# Swapping side chains on a minibinder for a Cytophagales protein

The target is a nucleotidyltransferase domain-containing protein from Cytophagales.

Target sequence: MTSLQQITSEFKQSMLRLYGDQLAQVILYGSYARGDYNAESDVDLAVVLHIERVERWREVERIAPVVVDLSVKYNCLISPIVLEASRLNGSQNLFIRHVRQEGIAL

Starting binder: SSSRRRRRKRIKRFKAGFIFFYYLAYLIRRRRSRSSSRARRRLYREARRKFDEFYDLYFEALDSDDPALYREAEELARDIFRILRELLR

In silico complex, binder last:
């Protein structure tokens, strides 16, 4: 999967540039992590931050240029979510648990 | 099963809307200037607050698969979209 590997590598490098030591990890989840993707599947990514309380819109604004640039470059849909590291590790929310359990750390 | 298929369809729909917020954020960021009006700053703060509420509601709706939570999330998303569209004018 050359395009997926390129997309995820460039996205992770961009997150490292944006966040530095605040970046805990970038996780691939969803259909690409499960292996049941198709041509219409978006690339589902979790940006996990060492921040006590993430202000969601602020981080959406910071990440948006990366999403747009990569989506245009690779002609794909990229869907990041932003999470506190504590929420990833401690939340009882079933969706977050699935990200934790099925996700692939990049 | 039809239940799992319906949940995946709802997830795909919400993800598509969520991706749309990234593109709106990008466009608004490009339009922000040093001297925005008090009314525009108020709208921006309202959109930020509502988006943070939507974020949590989105995950709860996906988790529970509760029709009422999906409707509430969709109403909130439309409200946020209205505000963001105003900010783009």
């Amino acid at each position: 999967m050359t395009s997926l590997q390129q997309i995820t590598s460039e996205f992770k490098q961009s997150m490292l540039r944006l966040y530095g030591d605040q970046l805990a990890q970038v996780i691939l989840y969803g259909s690409y992590a499960r292996g049941d993707y198709n041509a219409e599947s978006d690339v589902d990514l979790a940006v996990v931050l060492h921040i006590e309380r993430v202000e969601r819109w602020r981080e959406v604004e910071r990440i948006a240029p990366v999403v747009v640039d990569l989506s245009v470059k690779y002609n794909c849909l990229i869907s990041p979510i932003v999470l506190e590291a504590s929420r990833l590790n401690g939340s009882q929310n079933l969706f977050i648990r699935h990200v934790r359990q099925e996700g692939i750390a990049l | 099963s039809s239940s799992r298929r319906r949940r995946r369809k709802r997830i795909k729909r919400f993800k598509a809307g969520f991706i749309f917020f990234y593109y709106l954020a990008y466009l608004i960021r490009r339009r922000r200037s040093r001297s925005s009006s008090r009314a525009r700053r108020r709208l921006y703060r309202e959109a930020r607050r509502k988006f943070d509420e939507f974020y949590d509601l989105y995950f709860e709706a996906l988790d529970s698969d509760d029709p009422a939570l999906y409707r509430e999330a969709e109403e909130l998303a439309r409200d946020i979209f209205r505000i963001l569209r105003e900010l783009l004018r």

All structures and binding changes here are computed predictions, not lab measurements.

## 1. Phenylalanine 18 to arginine

Q: In the binder's first helix, Phe18 grazes the target's Pro80 and Ile81. What does arginine do here?

A: Predicted binding stays about the same, so the swap is set aside. Arg18 hydrogen bonds to the target's Tyr29, Ser79 and Pro80 backbone and rests on Ile81. Losses elsewhere, including binder Arg48's salt bridge to target Glu55, may offset this.

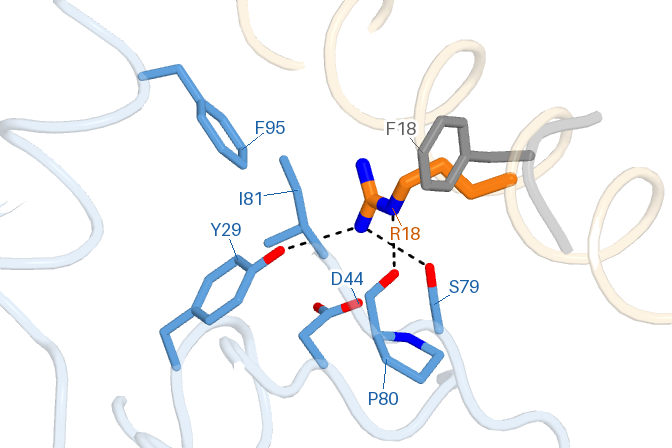
Phenylalanine 18 (gray) to arginine (orange), with target residues in blue, including Tyr29, Ser79, Pro80 and Ile81. In every panel, a dashed line is a polar contact in that particular model; only those that persist from model to model count as bonds in the text.

## 2. Lysine 15 to isoleucine

Q: The binder's Lys15 forms a salt bridge with the target's Asp44. How does a hydrophobic replacement fare?

A: This design is predicted to bind far worse and is dropped. Its position on the target is too uncertain to read contacts from, but losing the charge that pairs with Asp44 is a likely cause.

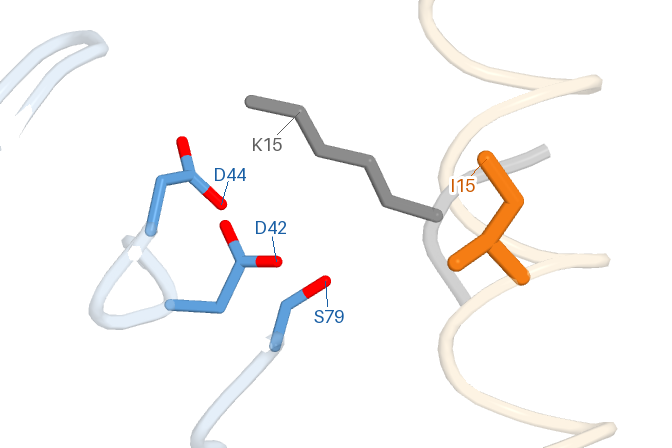
Lysine 15 to isoleucine, overlaid on the parent's pose, near target Asp42, Asp44 and Ser79.

## 3. Glycine 17 to isoleucine

Q: Gly17, in the binder's first helix, has no consistent contact with the target. Does adding a side chain matter?

A: The swap is predicted to strengthen binding, and this design becomes the parent sequence. Ile17 has no consistent target contact either, so the interface doesn't explain the gain. Replacing flexible glycine may steady the helix.

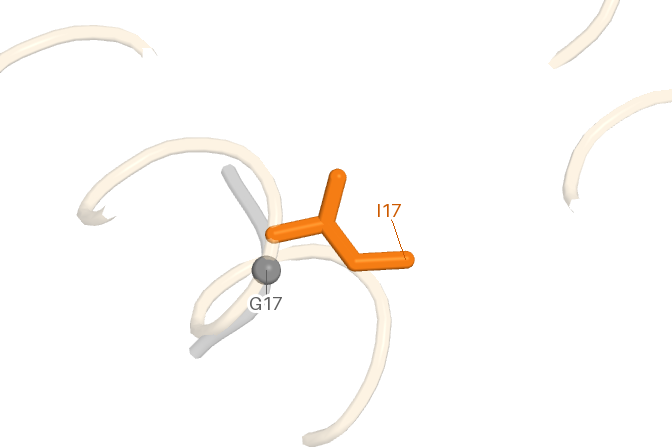
Glycine 17 to isoleucine, with no target residue close enough to show.

## 4. Phenylalanine 51 to valine

Q: On the binder's second helix, Phe51 lies against the target's Arg56, Trp57 and Val60. What happens with a smaller side chain?

A: The design is predicted to bind better and takes over as the parent sequence. Val51 still meets Arg56 and Trp57 but no longer reaches Val60. Perhaps a compact residue lets the helix settle more comfortably beside Trp57.

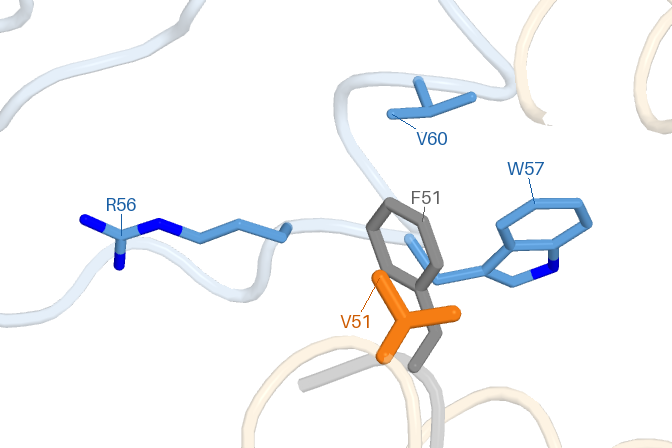
Phenylalanine 51 to valine, beside target Arg56, Trp57 and Val60.

## 5. Valine 51 to leucine

Q: The binder's Val51 touches target Arg56 and Trp57. What about the slightly longer leucine?

A: Leucine is predicted to weaken binding, so valine stays. Leu51 touches the same target residues. With valine favored over both phenylalanine and leucine, space here is probably limited.

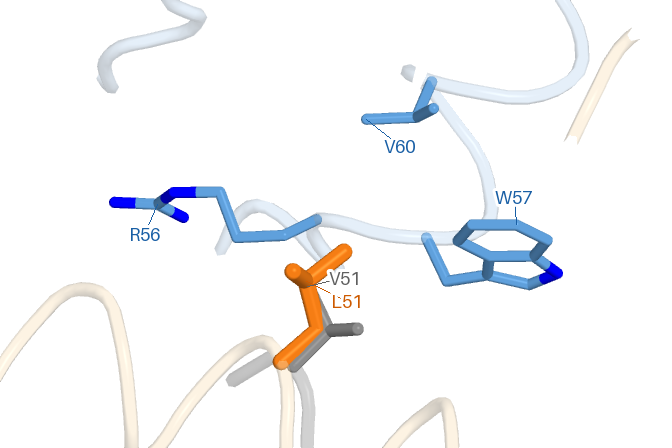
Valine 51 to leucine, beside target Arg56, Trp57 and Val60.

## 6. Phenylalanine 21 to glutamate

Q: The binder's Phe21 only brushes target Trp57 and Val60. How does an acid do in its place?

A: It is predicted to weaken binding sharply and is discarded. Glu21 forms a salt bridge with target Arg56 and touches Val60, while binder Phe18 loses Val60. The new pairing probably cannot repay the cost of putting a charge in a hydrophobic patch.

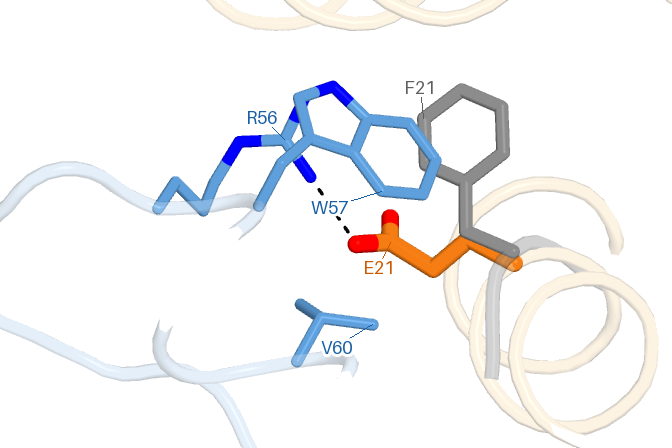
Phenylalanine 21 to glutamate, near target Arg56, Trp57 and Val60.

## 7. Tyrosine 26 to leucine

Q: The binder's Tyr26 covers Ala64, Pro65 and Val68 on a target helix. What changes with leucine?

A: This design is predicted to bind much worse, and tyrosine stays. Leu26 keeps Pro65 and Val68 but misses Ala64, and contacts farther along the binder's first helix disappear. A broad ring likely covers this surface better.

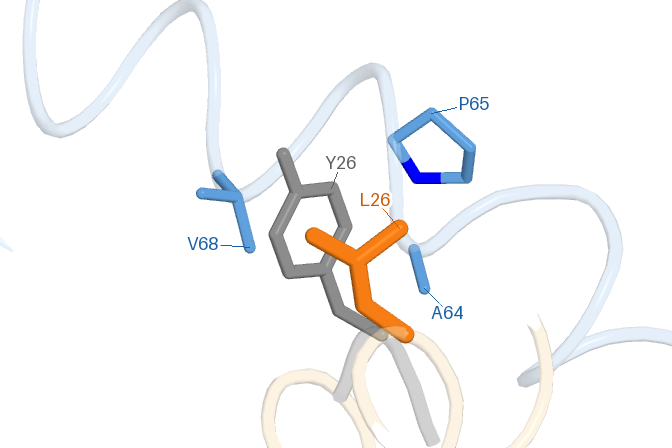
Tyrosine 26 to leucine, facing target Ala64, Pro65 and Val68.

## 8. Alanine 25 to asparagine

Q: The binder's Ala25 sits against target Trp57 and Glu61. What does a larger, polar residue do?

A: The swap is predicted to weaken binding greatly and is left behind. Asn25 also reaches target Val60, but the binder's Arg29 loses Pro65 and its Arg48 loses the Glu55 salt bridge. The amide may crowd a snug site without finding a hydrogen bond partner.

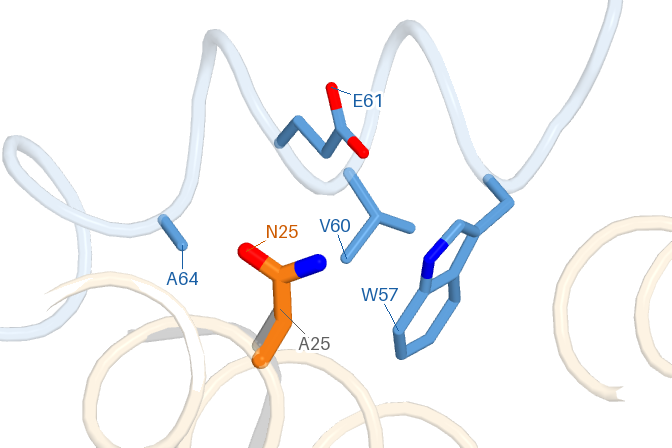
Alanine 25 to asparagine, among target Trp57, Val60, Glu61 and Ala64.

## 9. Tyrosine 23 to arginine

Q: The binder's Tyr23 leans on target Val68. Does arginine change anything?

A: Predicted binding hardly moves, and the parent sequence stands. Arg23 gives up Val68 and just skims target Leu77, suggesting that this position contributes little.

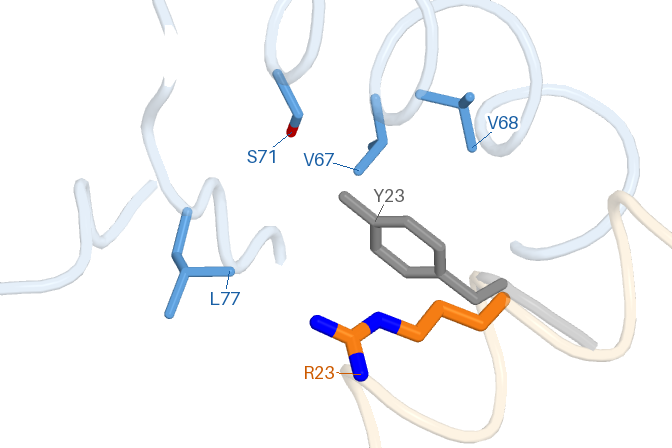
Tyrosine 23 to arginine, near target Val67, Val68, Ser71 and Leu77.

## 10. Aspartate 63 to phenylalanine

Q: Asp63, on the binder's second helix, hydrogen bonds to Asn93 and the Leu94 backbone of the target. How does an aromatic ring compare?

A: The design is predicted to bind far worse, so aspartate remains. Phe63 touches both residues but cannot make those hydrogen bonds. Aspartate probably anchors this end of the interface, where binder Arg7 and Ile11 now lose target Leu94 and Phe95.

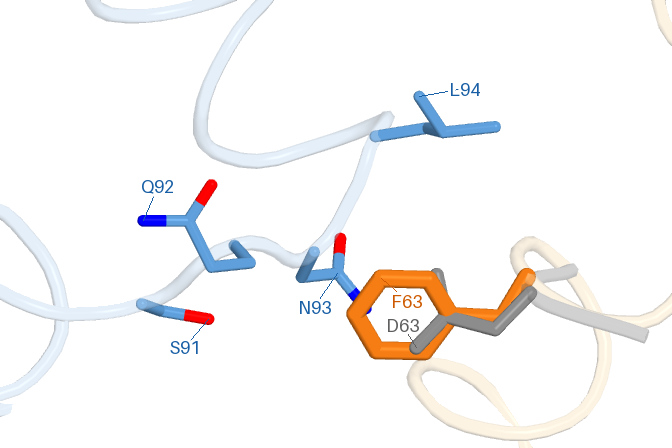
Aspartate 63 to phenylalanine, beside target Gln92, Asn93 and Leu94.

## 11. Tyrosine 22 to phenylalanine

Q: The binder's Tyr22 nestles among target Val60, Ile63, Ala64, Val67 and Pro80, hydrogen bonding to the Pro80 backbone. What does removing its hydroxyl do?

A: This swap is predicted to weaken binding severely and is not kept. Phe22 retains all the packing and loses only the hydrogen bond. That points to the hydroxyl, which likely satisfies a backbone group in an otherwise greasy pocket.

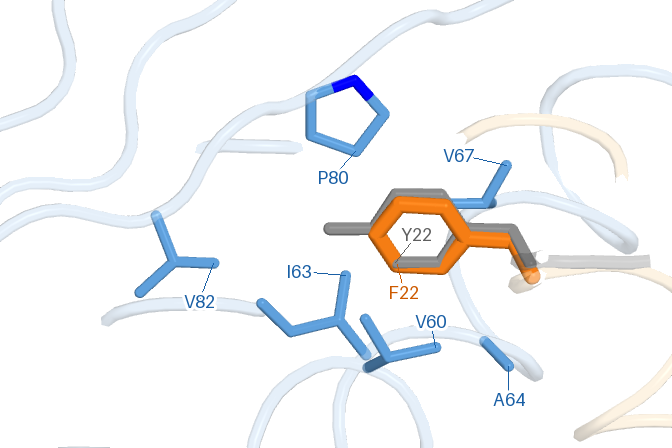
Tyrosine 22 to phenylalanine, among target Val60, Ile63, Ala64, Val67 and Pro80.

## 12. Isoleucine 19 to glycine

Q: The binder's Ile19 rests on Ser79, in a target strand. What happens without its side chain?

A: The design is predicted to bind worse and goes no further. Gly19 has no lasting target contact, and glycine may also loosen the helix.

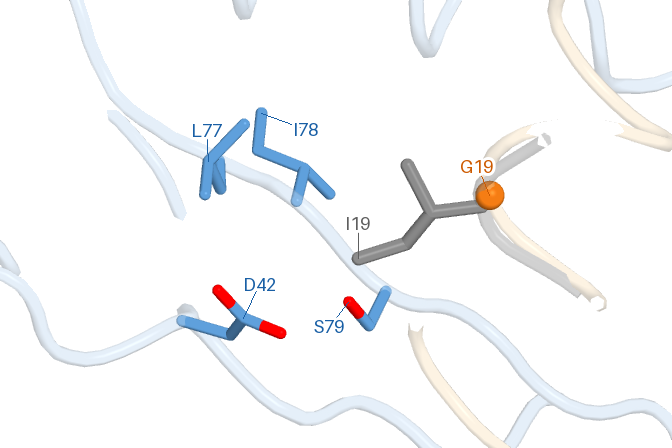
Isoleucine 19 to glycine, near target Leu77, Ile78 and Ser79.

## 13. Tyrosine 55 to serine

Q: The binder's Tyr55 contacts target Arg56 and Arg87 and hydrogen bonds to the Val82 backbone. How does little serine fare?

A: Predicted binding is about level, so the parent sequence keeps tyrosine. Ser55 scarcely reaches Arg56, but binder Asp52 gains a salt bridge to that arginine, which may compensate.

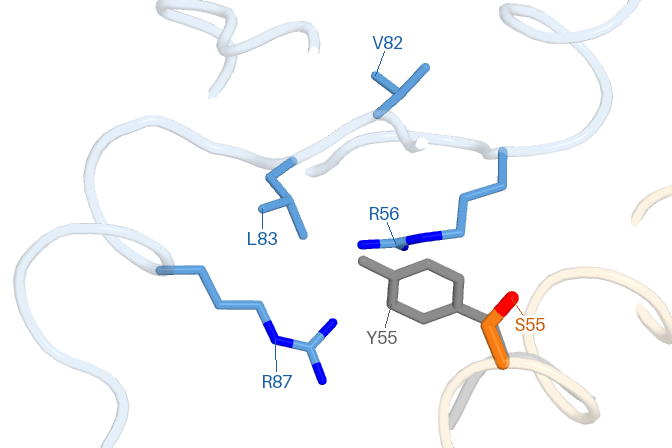
Tyrosine 55 to serine, near target Arg56, Val82 and Arg87.

## 14. Phenylalanine 18 to arginine

Q: With Ile17 and Val51 in the binder, Phe18 now contacts target Val60. What does arginine do in this setting?

A: It is predicted to strengthen binding, giving a new parent sequence. Arg18 hydrogen bonds to the target's Pro80 backbone and lies on Ile81. Binder Lys15 adds a salt bridge to Asp42 and Phe14 meets Phe95, though Tyr55 loses its Val82 hydrogen bond. This swap was neutral in design 1, so its value seems to depend on the surrounding sequence.

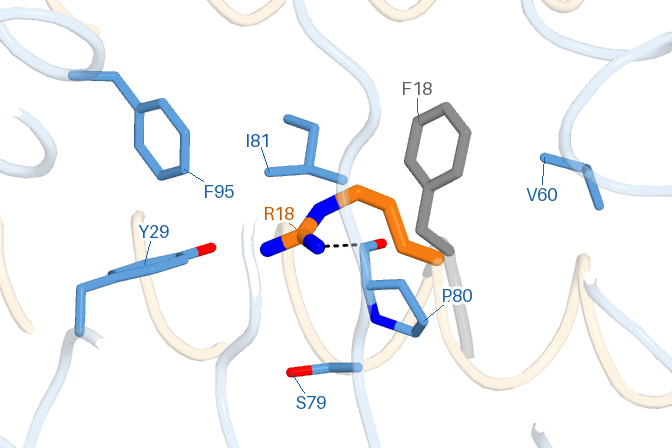
Phenylalanine 18 to arginine, near target Val60, Pro80, Ile81 and Phe95.

## 15. Arginine 4 to alanine

Q: Arg4, near the binder's N-terminus, makes no regular target contact. What does trimming it do?

A: Predicted binding is essentially unchanged, and the swap is not adopted. Ala4 also stays clear of the target, which likely explains the indifference.

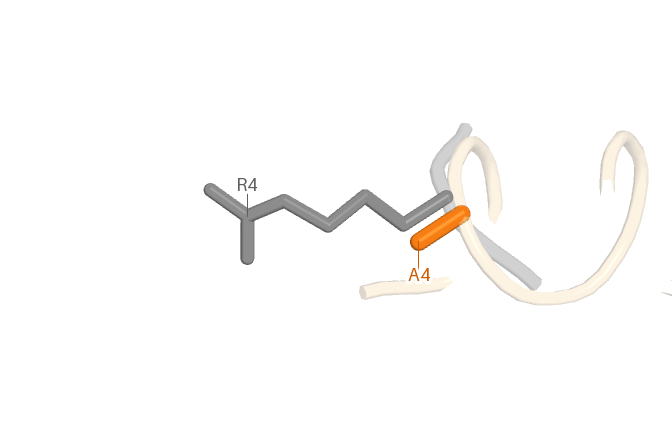
Arginine 4 to alanine, with no target residue near enough to draw.

## 16. Phenylalanine 59 to tryptophan

Q: The binder's Phe59 sits on target Ile81, Asn93, Phe95 and Ile96, and its backbone hydrogen bonds to Asn93. What does a bigger ring do?

A: This design is predicted to bind about as well, so phenylalanine stays. Trp59 keeps those contacts and extends to target Arg56, Leu83 and Arg87. Phenylalanine apparently already covers the surface that matters.

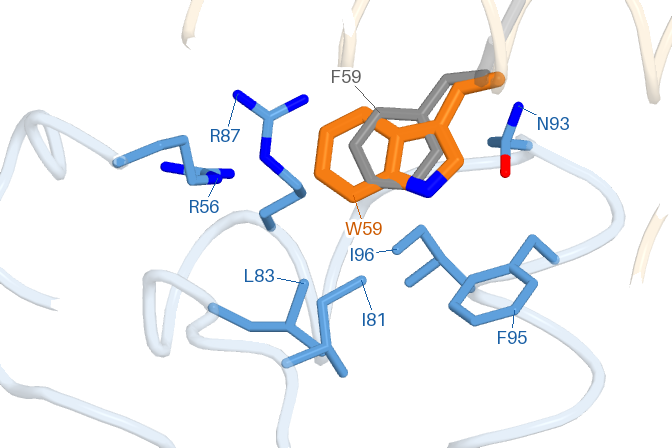
Phenylalanine 59 to tryptophan, among target Arg56, Ile81, Leu83, Arg87, Asn93, Phe95 and Ile96.

## The best design

Design 14 is the best overall, carrying glycine 17 to isoleucine, phenylalanine 51 to valine and phenylalanine 18 to arginine. It is predicted to bind far better than the starting binder, with a confidently modelled interface.

Final binder: SSSRRRRRKRIKRFKAIRIFFYYLAYLIRRRRSRSSSRARRRLYREARRKVDEFYDLYFEALDSDDPALYREAEELARDIFRILRELLR

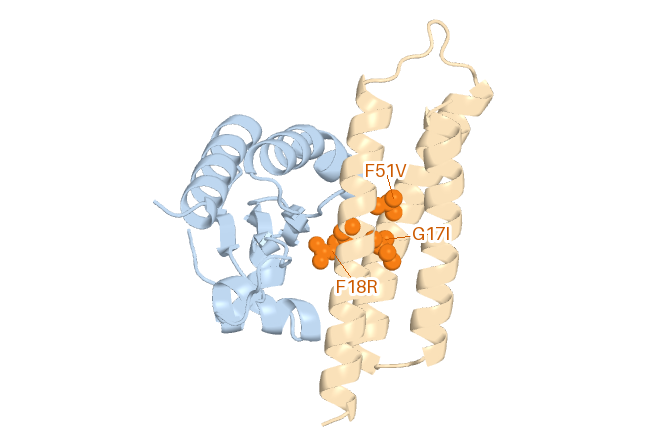
The final complex, with the target pale blue, the binder pale orange and the changed side chains as orange spheres.

## What this target wants

The predictions favor hydrophobic packing secured by well-placed polar groups. On the binder, that means Tyr22 with its hydroxyl on the target's Pro80 backbone, Lys15 facing Asp42 and Asp44, and Asp63 bonding to Asn93 and Leu94. Arg18 helps at the Pro80 backbone once Ile17 and Val51 are present.

Around the target's Trp57, they favor compact Ala25 and Val51 and hydrophobic Phe21 on the binder. Binder Tyr26 suits the Ala64 to Val68 surface, Ile19 suits the strand at Ser79, and either phenylalanine or tryptophan at 59 suits the Ile81 and Phe95 patch. Binder positions 4, 23 and 55 tolerate the swaps tried.

The predictions argue against glycine at binder positions 17 and 19, an acid at 21, extra bulk at 25 or 51, and nonpolar replacements for the polar groups at 15, 22 and 63.